Designing a nanobody against a Bacillota eL8/eL30/eS12/Gadd45 domain protein

The target is a ribosomal protein eL8/eL30/eS12/Gadd45 domain-containing protein from Bacillota, and the sequence here may be one domain of it. The site is mostly helical, with leucines, alanines, glycines and a phenylalanine among positively charged lysines and arginines.

Target sequence: MSKRDKVLSLIGLAMKAGKCVSGETMTESETKSGKAKFVIVAGDASENTKKKFGDMCKFYKVPFCFYGDKDTLGHAMGKEFRASLAILDEGFADGIQRELKNREDIA

Starting binder, a nanobody (VHH) of 117 residues: QLQLVESGGGLVQAGGSLRLSCTASGSVDLAGWFRQGPGKEREFVASIDVDDGSTYYVDSVKGRFTISRDNAKNTLYLQMNSLKSEDTAVYYCAAFEDYGGLGEMHWGKGTRVTVSS

Structure prediction before any mutation:
């Protein structure tokens, strides 16, 4: 578990700002409603969960990624294990996506 | 130990303005303001990323509040305009020293803002 992770910090801030929901039911609902601006699925989520959210996000045209693990995502939001979450604000979503992009460019 | 000291709170009439300041004793990466109104939980108000200057606001303050930073003074500002009675709260400065999870945030002691109608 990384102690220093800007992505996790931004998720935590989005949750405190009321701009993040977590859990499969809420993430699915906000993706279908058009409120989700970015979806994150835990890297250690089941293959069924990954396929479900991947297909759903593609259908509803919501950007998404696989990142972290259920433990670290949950703790970033002040929750226990969480396999999925949706960011509901474009500012937070853009900030998170920008940080993930920067890591890919370095690697 | 990172210390955060807020100032600028006070009593103001609705429609008025206040500027809050927060001085940090050391370097911070992501810093901002939260507030706690009477009988409410602490809520996010605004933040600024020290690295790229990106700002984030809760919807209820967009267009009215502006967060900024003076790196030379290691000071964070919250300019609050068009104040409303629902903005009455204790305002807390918060910051990450290094990017991290919820338990790694540092908090100031708070400054009280009262908006009278």
């Amino acid at each position: 578990m990384s102690k220093r992770d800007k992505v996790l910090s931004l998720i935590g801030l989005a949750m405190k700002a009321g701009k993040c929901v977590s859990g499969e039911t809420m993430t699915e609902s906000e993706t279908k409603s058009g409120k989700a601006k970015f979806v994150i699925v835990a890297g250690d989520a089941s293959e069924n969960t990954k396929k479900k959210f991947g297909d759903m996000c593609k259908f509803y045209k919501v950007p998404f990624c696989f990142y972290g693990d259920k433990d670290t995502l949950g703790h970033a939001m002040g929750k226990e294990f969480r396999a999925s979450l949706a960011i509901l604000d474009e500012g937070f979503a853009d900030g998170i996506q920008r940080e993930l992009k920067n890591r890919e460019d370095i690697a | 130990q990172l210390q955060l000291v807020e100032s600028g709170g006070g009593l103001v009439q609705a429609g008025g303005s206040l500027r809050l300041s927060c001085t940090a004793s050391g370097s911070v990466d992501l810093a901002g303001w939260f507030r706690q109104g009477p009988g409410k939980e602490r809520e996010f108000v605004a933040s600024i990323d020290v690295d790229d200057g990106s700002t984030y606001y809760v919807d209820s303050v967009k267009g009215r509040f502006t967060i900024s930073r003076d790196n030379a003074k290691n000071t964070l500002y919250l300019q609050m305009n068009s104040l409303k009675s629902e903005d009455t709260a204790v305002y807390y400065c918060a910051a990450f020293e290094d990017y991290g999870g919820l338990g790694e945030m540092h908090w100031g002691k708070g400054t009280r803002v009262t908006v009278s109608s």

Numbering runs sequentially along each chain and follows no antibody scheme. At the start, the binder's L30, F34 and F44 gather around target L13, and its Y56 lies against target L10, G91 and F92. Its aspartates D49, D52 and D98 form salt bridges with a basic group of target residues, R4, K6 and R98. All structures and effects on binding are computed, and none has been measured in an experiment.

1. What happens if the binder takes three changes together, S54D, L102K and G103F? Result: The design outperforms the start in silico, and all three changes carry forward. D54 replaces a hydrogen bond to target R98 with salt bridges to target K6 and R98. F103 reaches target L8 and A76, where glycine made no lasting contact. K102 gives up leucine's packing against target G12, K16 and M77 and only grazes target H75. The pose also shifts, so this comparison cannot credit any single change.

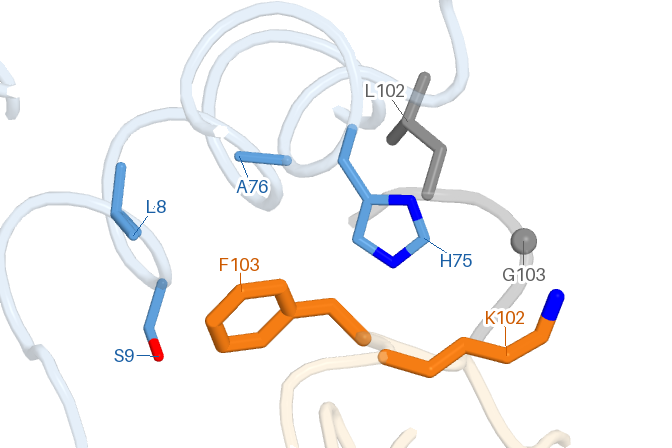
L102K and G103F near target L8, S9, H75 and A76, with the old binder laid onto the new pose, old side chains gray, new ones orange and target residues blue. Each close-up shows one of several predicted models, with close polar atoms joined by dashes; the text counts only contacts that most of the models share.

2. How does that binder loop respond to the polar changes G101Q, K102N and F103S? Result: Together they are expected to hurt, and they are dropped. Positions 101 and 102 only brush target H75, before and after. In a shifted pose, S103 does the same, losing phenylalanine's contact with target L8 and A76. That lost nonpolar packing is a plausible cause, though it is not isolated here.

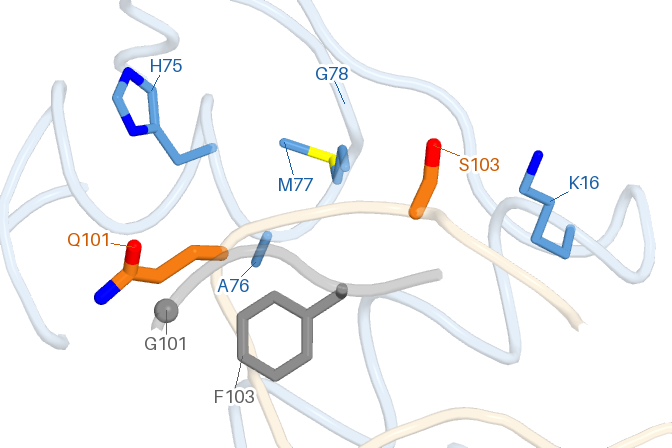
F103S and G101Q near target K16, H75, A76 and M77, with the old binder laid onto the new pose.

3. What does D54S do, returning this one position to its starting residue? Result: It underperforms the best design so far in silico, so D54 stays. The salt bridges to target K6 and R98 give way to a hydrogen bond with R98. Since nothing else is changed, we can infer that a negative charge suits these basic neighbors better than a neutral hydroxyl does.

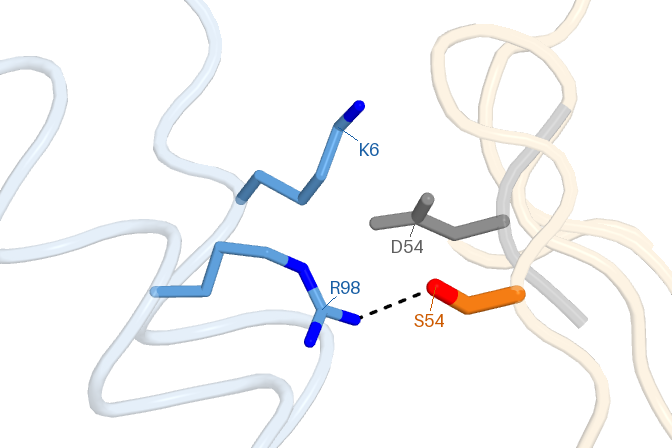
D54S beside target K6 and R98.

4. What follows when two aromatic residues become more polar, through Y56N and F103H? Result: The design underperforms by a wide margin in silico and is set aside. Y56 had rested on target L10, and F103 on target L8 and A76. The new design cannot be placed reliably on the target, so its contacts are unknown, and we cannot divide the blame between the changes.

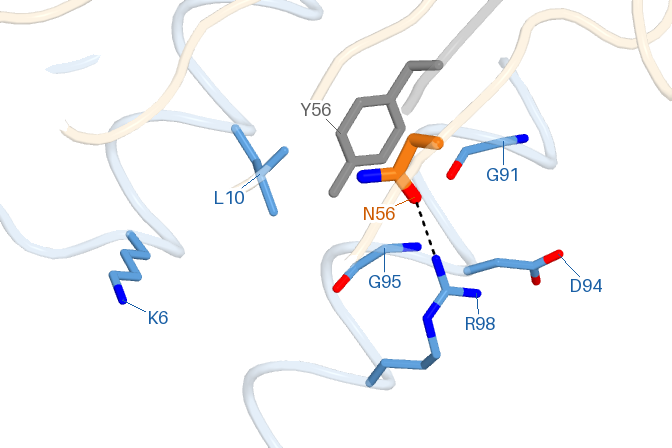
Y56N among target K6, L10, G91, G95 and R98.

5. How does the binder fare with F96T, a small branched side chain in place of a ring? Result: This single change is expected to hurt badly, and F96 is retained. Phenylalanine lay against target S9 and G12, whereas threonine yields no dependable pose. Small residues on a helix leave room for a large partner, and threonine may be too short and polar to fill it.

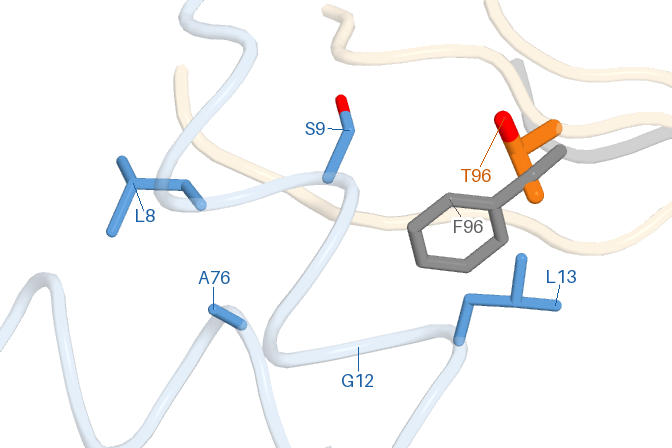
F96T near target L8, S9, G12, L13 and A76.

6. What if one aspartate is removed and another added, with D98S and M105D? Result: The pair is expected to help, and this becomes the best design so far. D98 only skimmed target R4 and D5. S98 fits against target L8 and S9, with a hydrogen bond between its backbone and that of target D5, and another backbone hydrogen bond to S9. D105 keeps methionine's contact with target K16 and adds a salt bridge. Elsewhere, binder L30 gains target L10 and binder Y56 gains target G91. The closer fit, the new charge pair or both could be responsible.

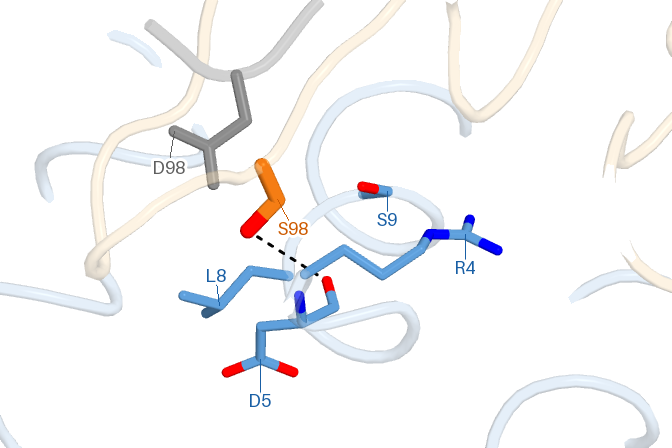
D98S beside target R4, D5, L8 and S9.

7. What comes of Y99G and G100E, which move the loop's glycine and replace a ring with an acid? Result: In silico the design underperforms, and neither change is kept. G99 loses tyrosine's contact with target S2, while E100, like the glycine before it, hardly meets the target. Binder D29 also loses its salt bridge to target R4, L30 its packing on target L10, and S98 its backbone bond to target D5. These losses appear to outweigh the new contacts of Y56 with target G95 and F103 with target K16.

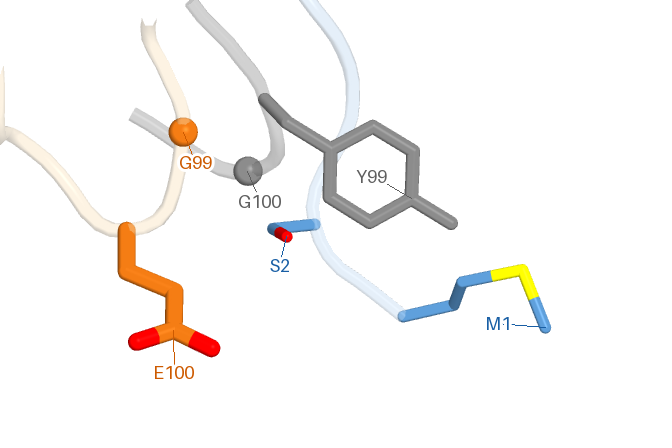
Y99G and G100E near target M1 and S2.

8. What does F103S do by itself? Result: It is expected to hurt, so phenylalanine stays. The ring covered target S9, G12 and A76, and serine instead makes a backbone hydrogen bond with target H75. Binder Y56 also picks up target G95. The likely lesson is that a hydrogen bond, which must compete with water, does not repay the lost packing here.

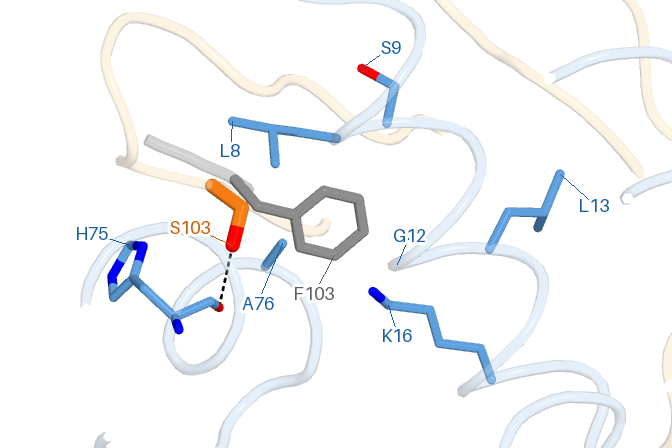
F103S among target S9, G12, L13, K16, H75 and A76.

9. Where do Y99R and G101S leave the binder? Result: The design performs about the same in silico, and the best design so far is unchanged. Tyrosine leaned on target S2, while arginine hydrogen-bonds to that residue's backbone and lies against target R4. Position 101 remains at the fringe, near target T72 and H75. One set of peripheral contacts seems to have been traded for another of similar worth.

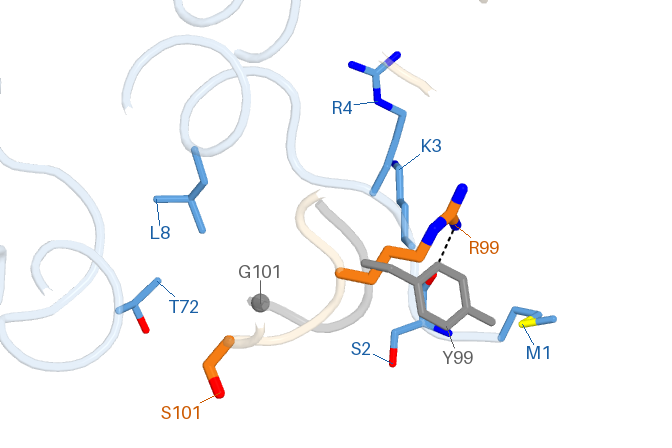
Y99R and G101S near target S2, K3, R4, L8 and T72.

10. What is the effect of redistributing aromatic rings through D29Y, L30F and F96L? Result: The combination underperforms in silico and is discarded. Y29 still touches target R4 but cannot form aspartate's salt bridge. F30 meets the same target residues as leucine did, S9, L10 and L13, while L96 keeps target L13 and loses target K16. Binder F103 trades target S9 for K16, D49 loses its bridge to target R4, and S98 loses its backbone bond to target D5. Reduced charge pairing and a smaller residue at 96 may both contribute.

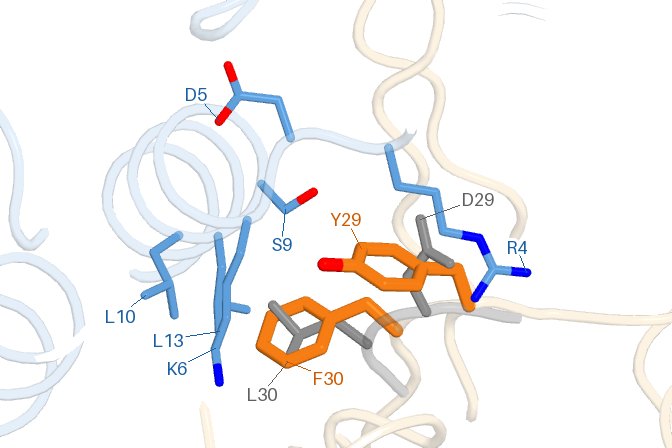
L30F and D29Y near target R4, K6, S9, L10 and L13.

11. How do F96V and Y99Q work as a pair? Result: They are expected to hurt severely and are not adopted. F96 had covered target L13 and K16, and Y99 had touched target S2, but now no reliable pose emerges. Valine resembles threonine in shape, which casts suspicion on position 96, although the glutamine cannot be cleared.

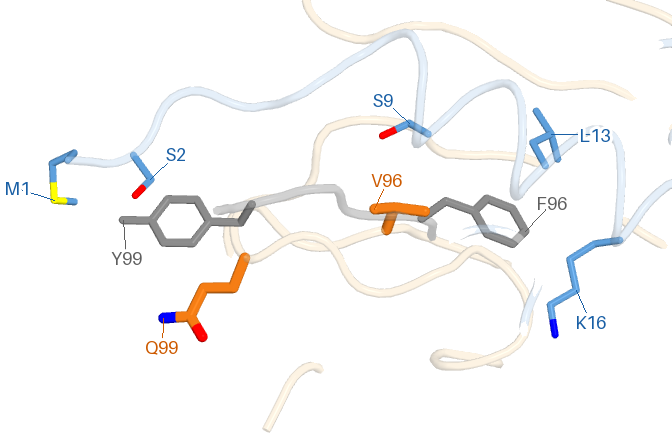
Y99Q and F96V near target S2, S9, L13 and K16, with the variant laid onto the earlier design's pose.

12. With target K16 nearby, what does F96D do? Result: It underperforms heavily in silico, and F96 remains. Phenylalanine packed against target L13 and K16, whereas the aspartate design has no trustworthy placement. A lysine offers a hydrocarbon stem as well as a charged tip, so this position probably faces a nonpolar surface where a short acid would be costly to bury.

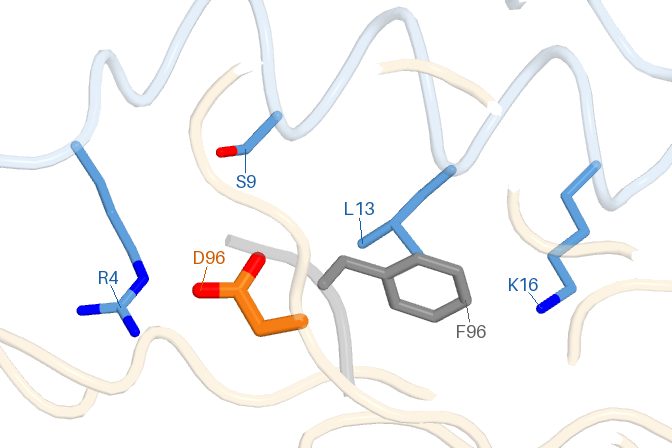
F96D near target R4, S9, L13 and K16.

13. What if both rings are kept but their polarity changes, with Y56F and F103H? Result: This is expected to hurt, and the changes are left behind. F56 preserves tyrosine's contacts with target L10, G91 and F92 and adds G95. H103 loses the packing against target S9, G12 and A76, only grazing target K16, H75 and A76. Binder D29 also loses its bridge to target R4, and L30 its contact with target L10. The contacts point toward the histidine, but neither change is tested alone.

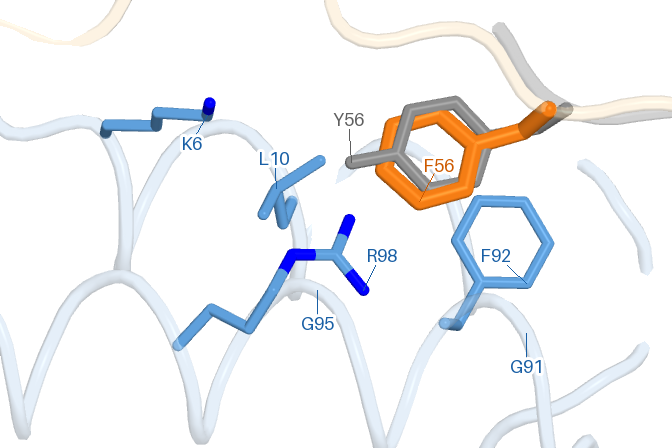
Y56F among target L10, G91, F92 and G95.

14. How does threonine serve in that loop, as F103T? Result: The design underperforms in silico and is not kept. Where phenylalanine sat against target S9, G12 and A76, threonine makes only glancing contact with target K16, H75 and A76. Binder L30 also slips off target L10. As with serine, a short polar side chain seems unable to cover this patch.

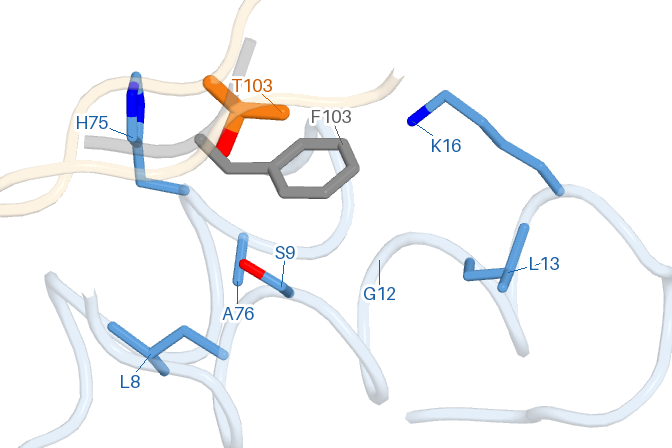
F103T among target S9, G12, L13, K16, H75 and A76.

15. What does G100Y do by putting a ring where there was no side chain? Result: It is expected to make little difference, and glycine stays. G100 hardly reached target S2 and K3, while tyrosine rests on K3. Binder F103 gains target K16, but L30 loses target L10 and S98 loses its backbone bond to target D5. The gains and losses may simply cancel.

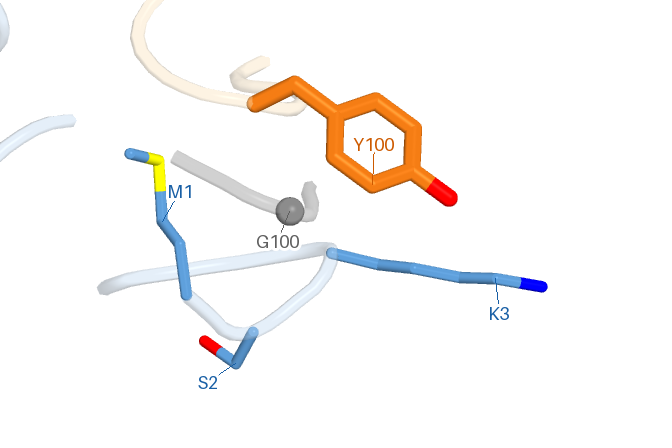
G100Y beside target M1, S2 and K3.

16. What happens when D49E, Y56T and F103M arrive together? Result: The design underperforms by a large margin in silico, and all three are dropped. D49 bridged target R4 and K6, while the longer E49 bridges only K6 and touches target L10. T56 keeps target F92 but loses L10 and G91, and M103 keeps target G12 and A76 but loses S9. Binder D54 also loses its bridge to target K6. With packing and charge pairing both reduced, no single cause can be assigned.

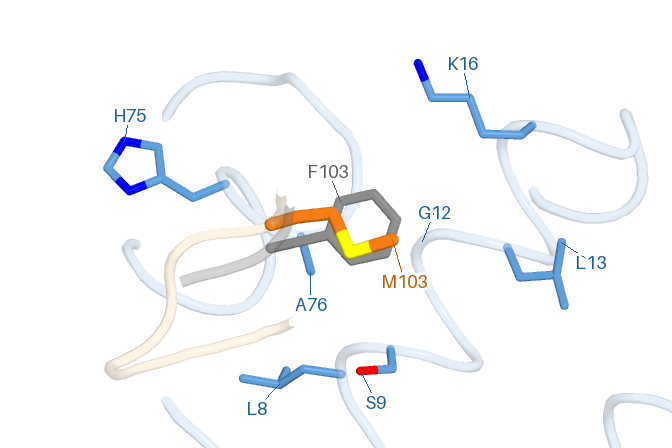
F103M among target L8, S9, G12, L13 and A76.

17. How does an aliphatic side chain compare with the ring, in F103L? Result: Leucine outperforms phenylalanine in silico and is carried forward. It keeps target S9 and G12 and exchanges target A76 for L13 and K16, suggesting that its branched nonpolar shape fits this helix face better. Binder S98 gains target R4. There are apparent costs too: binder L30 loses target S9 and L10, F34 loses target L13, and D59 approaches the like-charged target D89. How well a side chain fits may matter more than how many contacts survive.

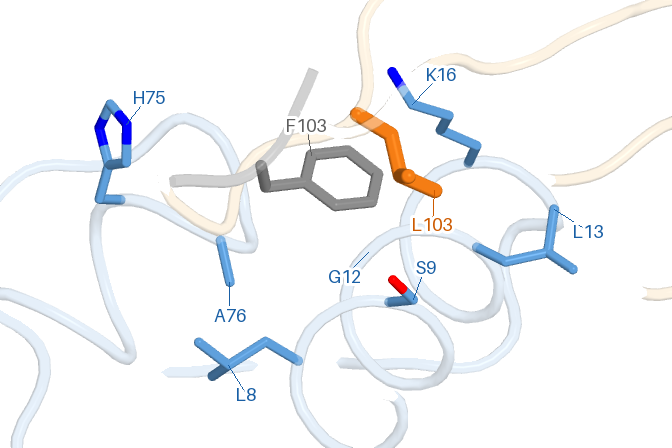
F103L among target S9, G12, L13, K16, H75 and A76.

18. What do L30N and S98E do, placing an amide and an acid near target R4? Result: They are expected to hurt greatly, and neither is retained. N30 leaves target L13, which leucine covered, and hydrogen-bonds to target R4. E98 keeps serine's contact with that arginine, adds a salt bridge to it, and packs against and hydrogen-bonds to target S9. Meanwhile binder D29 loses its own bridge to the arginine. The new polar contacts may merely displace an existing partner while nonpolar packing is lost.

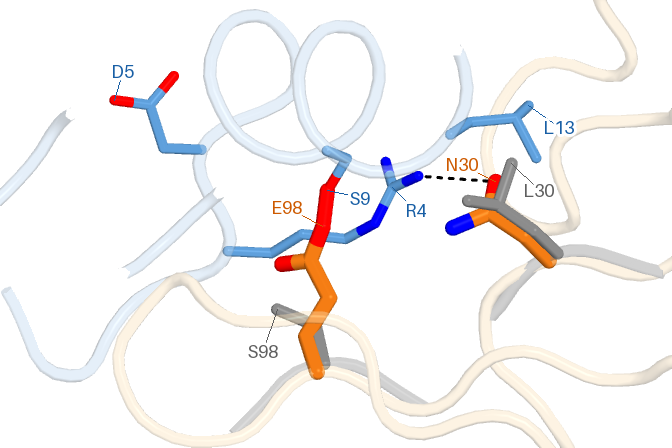
S98E and L30N near target R4, D5, S9 and L13.

19. What is the outcome of combining S98N with L103S? Result: The design underperforms in silico, and the best design so far stands. In a shifted pose, position 98 moves from target R4 to L8 and S9, making backbone hydrogen bonds with target D5 and S9. S103 gives up leucine's packing on target S9, G12, L13 and K16 and only brushes target H75 and A76. Binder D29 gains a bridge to target K6 and L30 regains target S9, but D49 and D51 lose their bridges to target R4, as does D52 to target K6. The earlier result for serine alone makes position 103 a likely contributor.

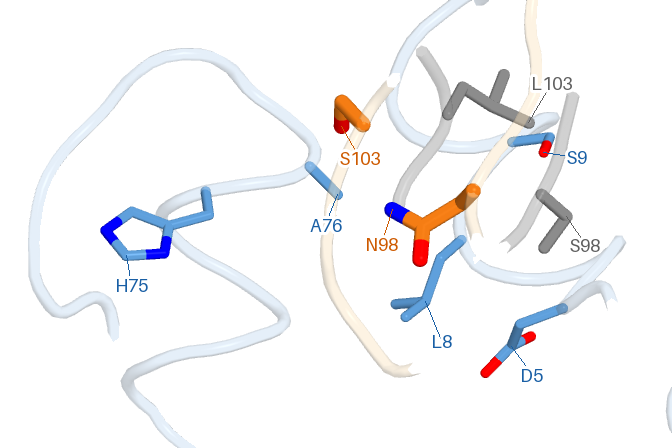
S98N and L103S near target D5, L8, S9, H75 and A76, with the old binder laid onto the new pose.

The best design overall is design 17, which carries S54D, D98S, L102K, G103L and M105D. It far outperforms the start in silico, and its interface is predicted with confidence.

Final sequence: QLQLVESGGGLVQAGGSLRLSCTASGSVDLAGWFRQGPGKEREFVASIDVDDGDTYYVDSVKGRFTISRDNAKNTLYLQMNSLKSEDTAVYYCAAFESYGGKLEDHWGKGTRVTVSS

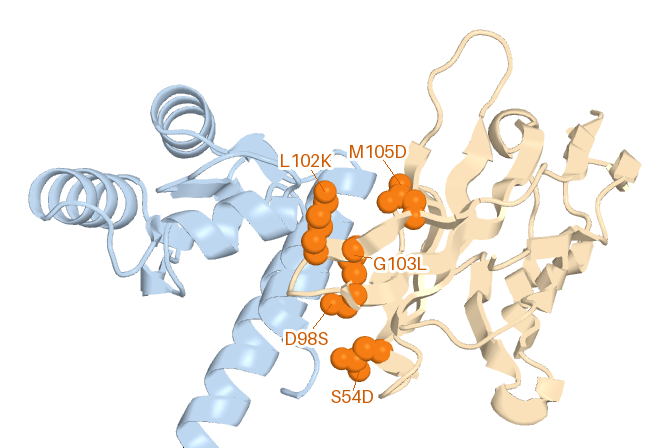
The whole final complex, with the target pale blue, the binder pale orange and side chains that differ from the start as orange spheres.

What, then, does this target want from a binder? The predictions favor nonpolar cover for the target helix bearing S9, G12, L13, K16 and A17, supplied by binder F96 and L103 alongside L30, F34 and F44. At 96 they favor phenylalanine, since every design replacing it underperforms. At 103 they prefer leucine to phenylalanine, and phenylalanine to serine or threonine. They also appear to favor an aromatic residue at 56, against target L10, G91, F92 and G95, although that tyrosine is only ever changed together with other residues.

Around this core, the predictions favor acids facing the target's basic residues: binder D29, D49 and D51 at target R4, D52 at target K6, D54 at target K6 and R98, and D105 at target K16. Only D54 is tested alone, and D105 shares its predicted benefit with the small serine at 98. Changes at binder positions 99 to 101 bring no predicted gain. The things to avoid are small or polar residues at 96 and 103, changes that disturb the existing salt bridges, and new polar contacts made at the expense of nonpolar packing.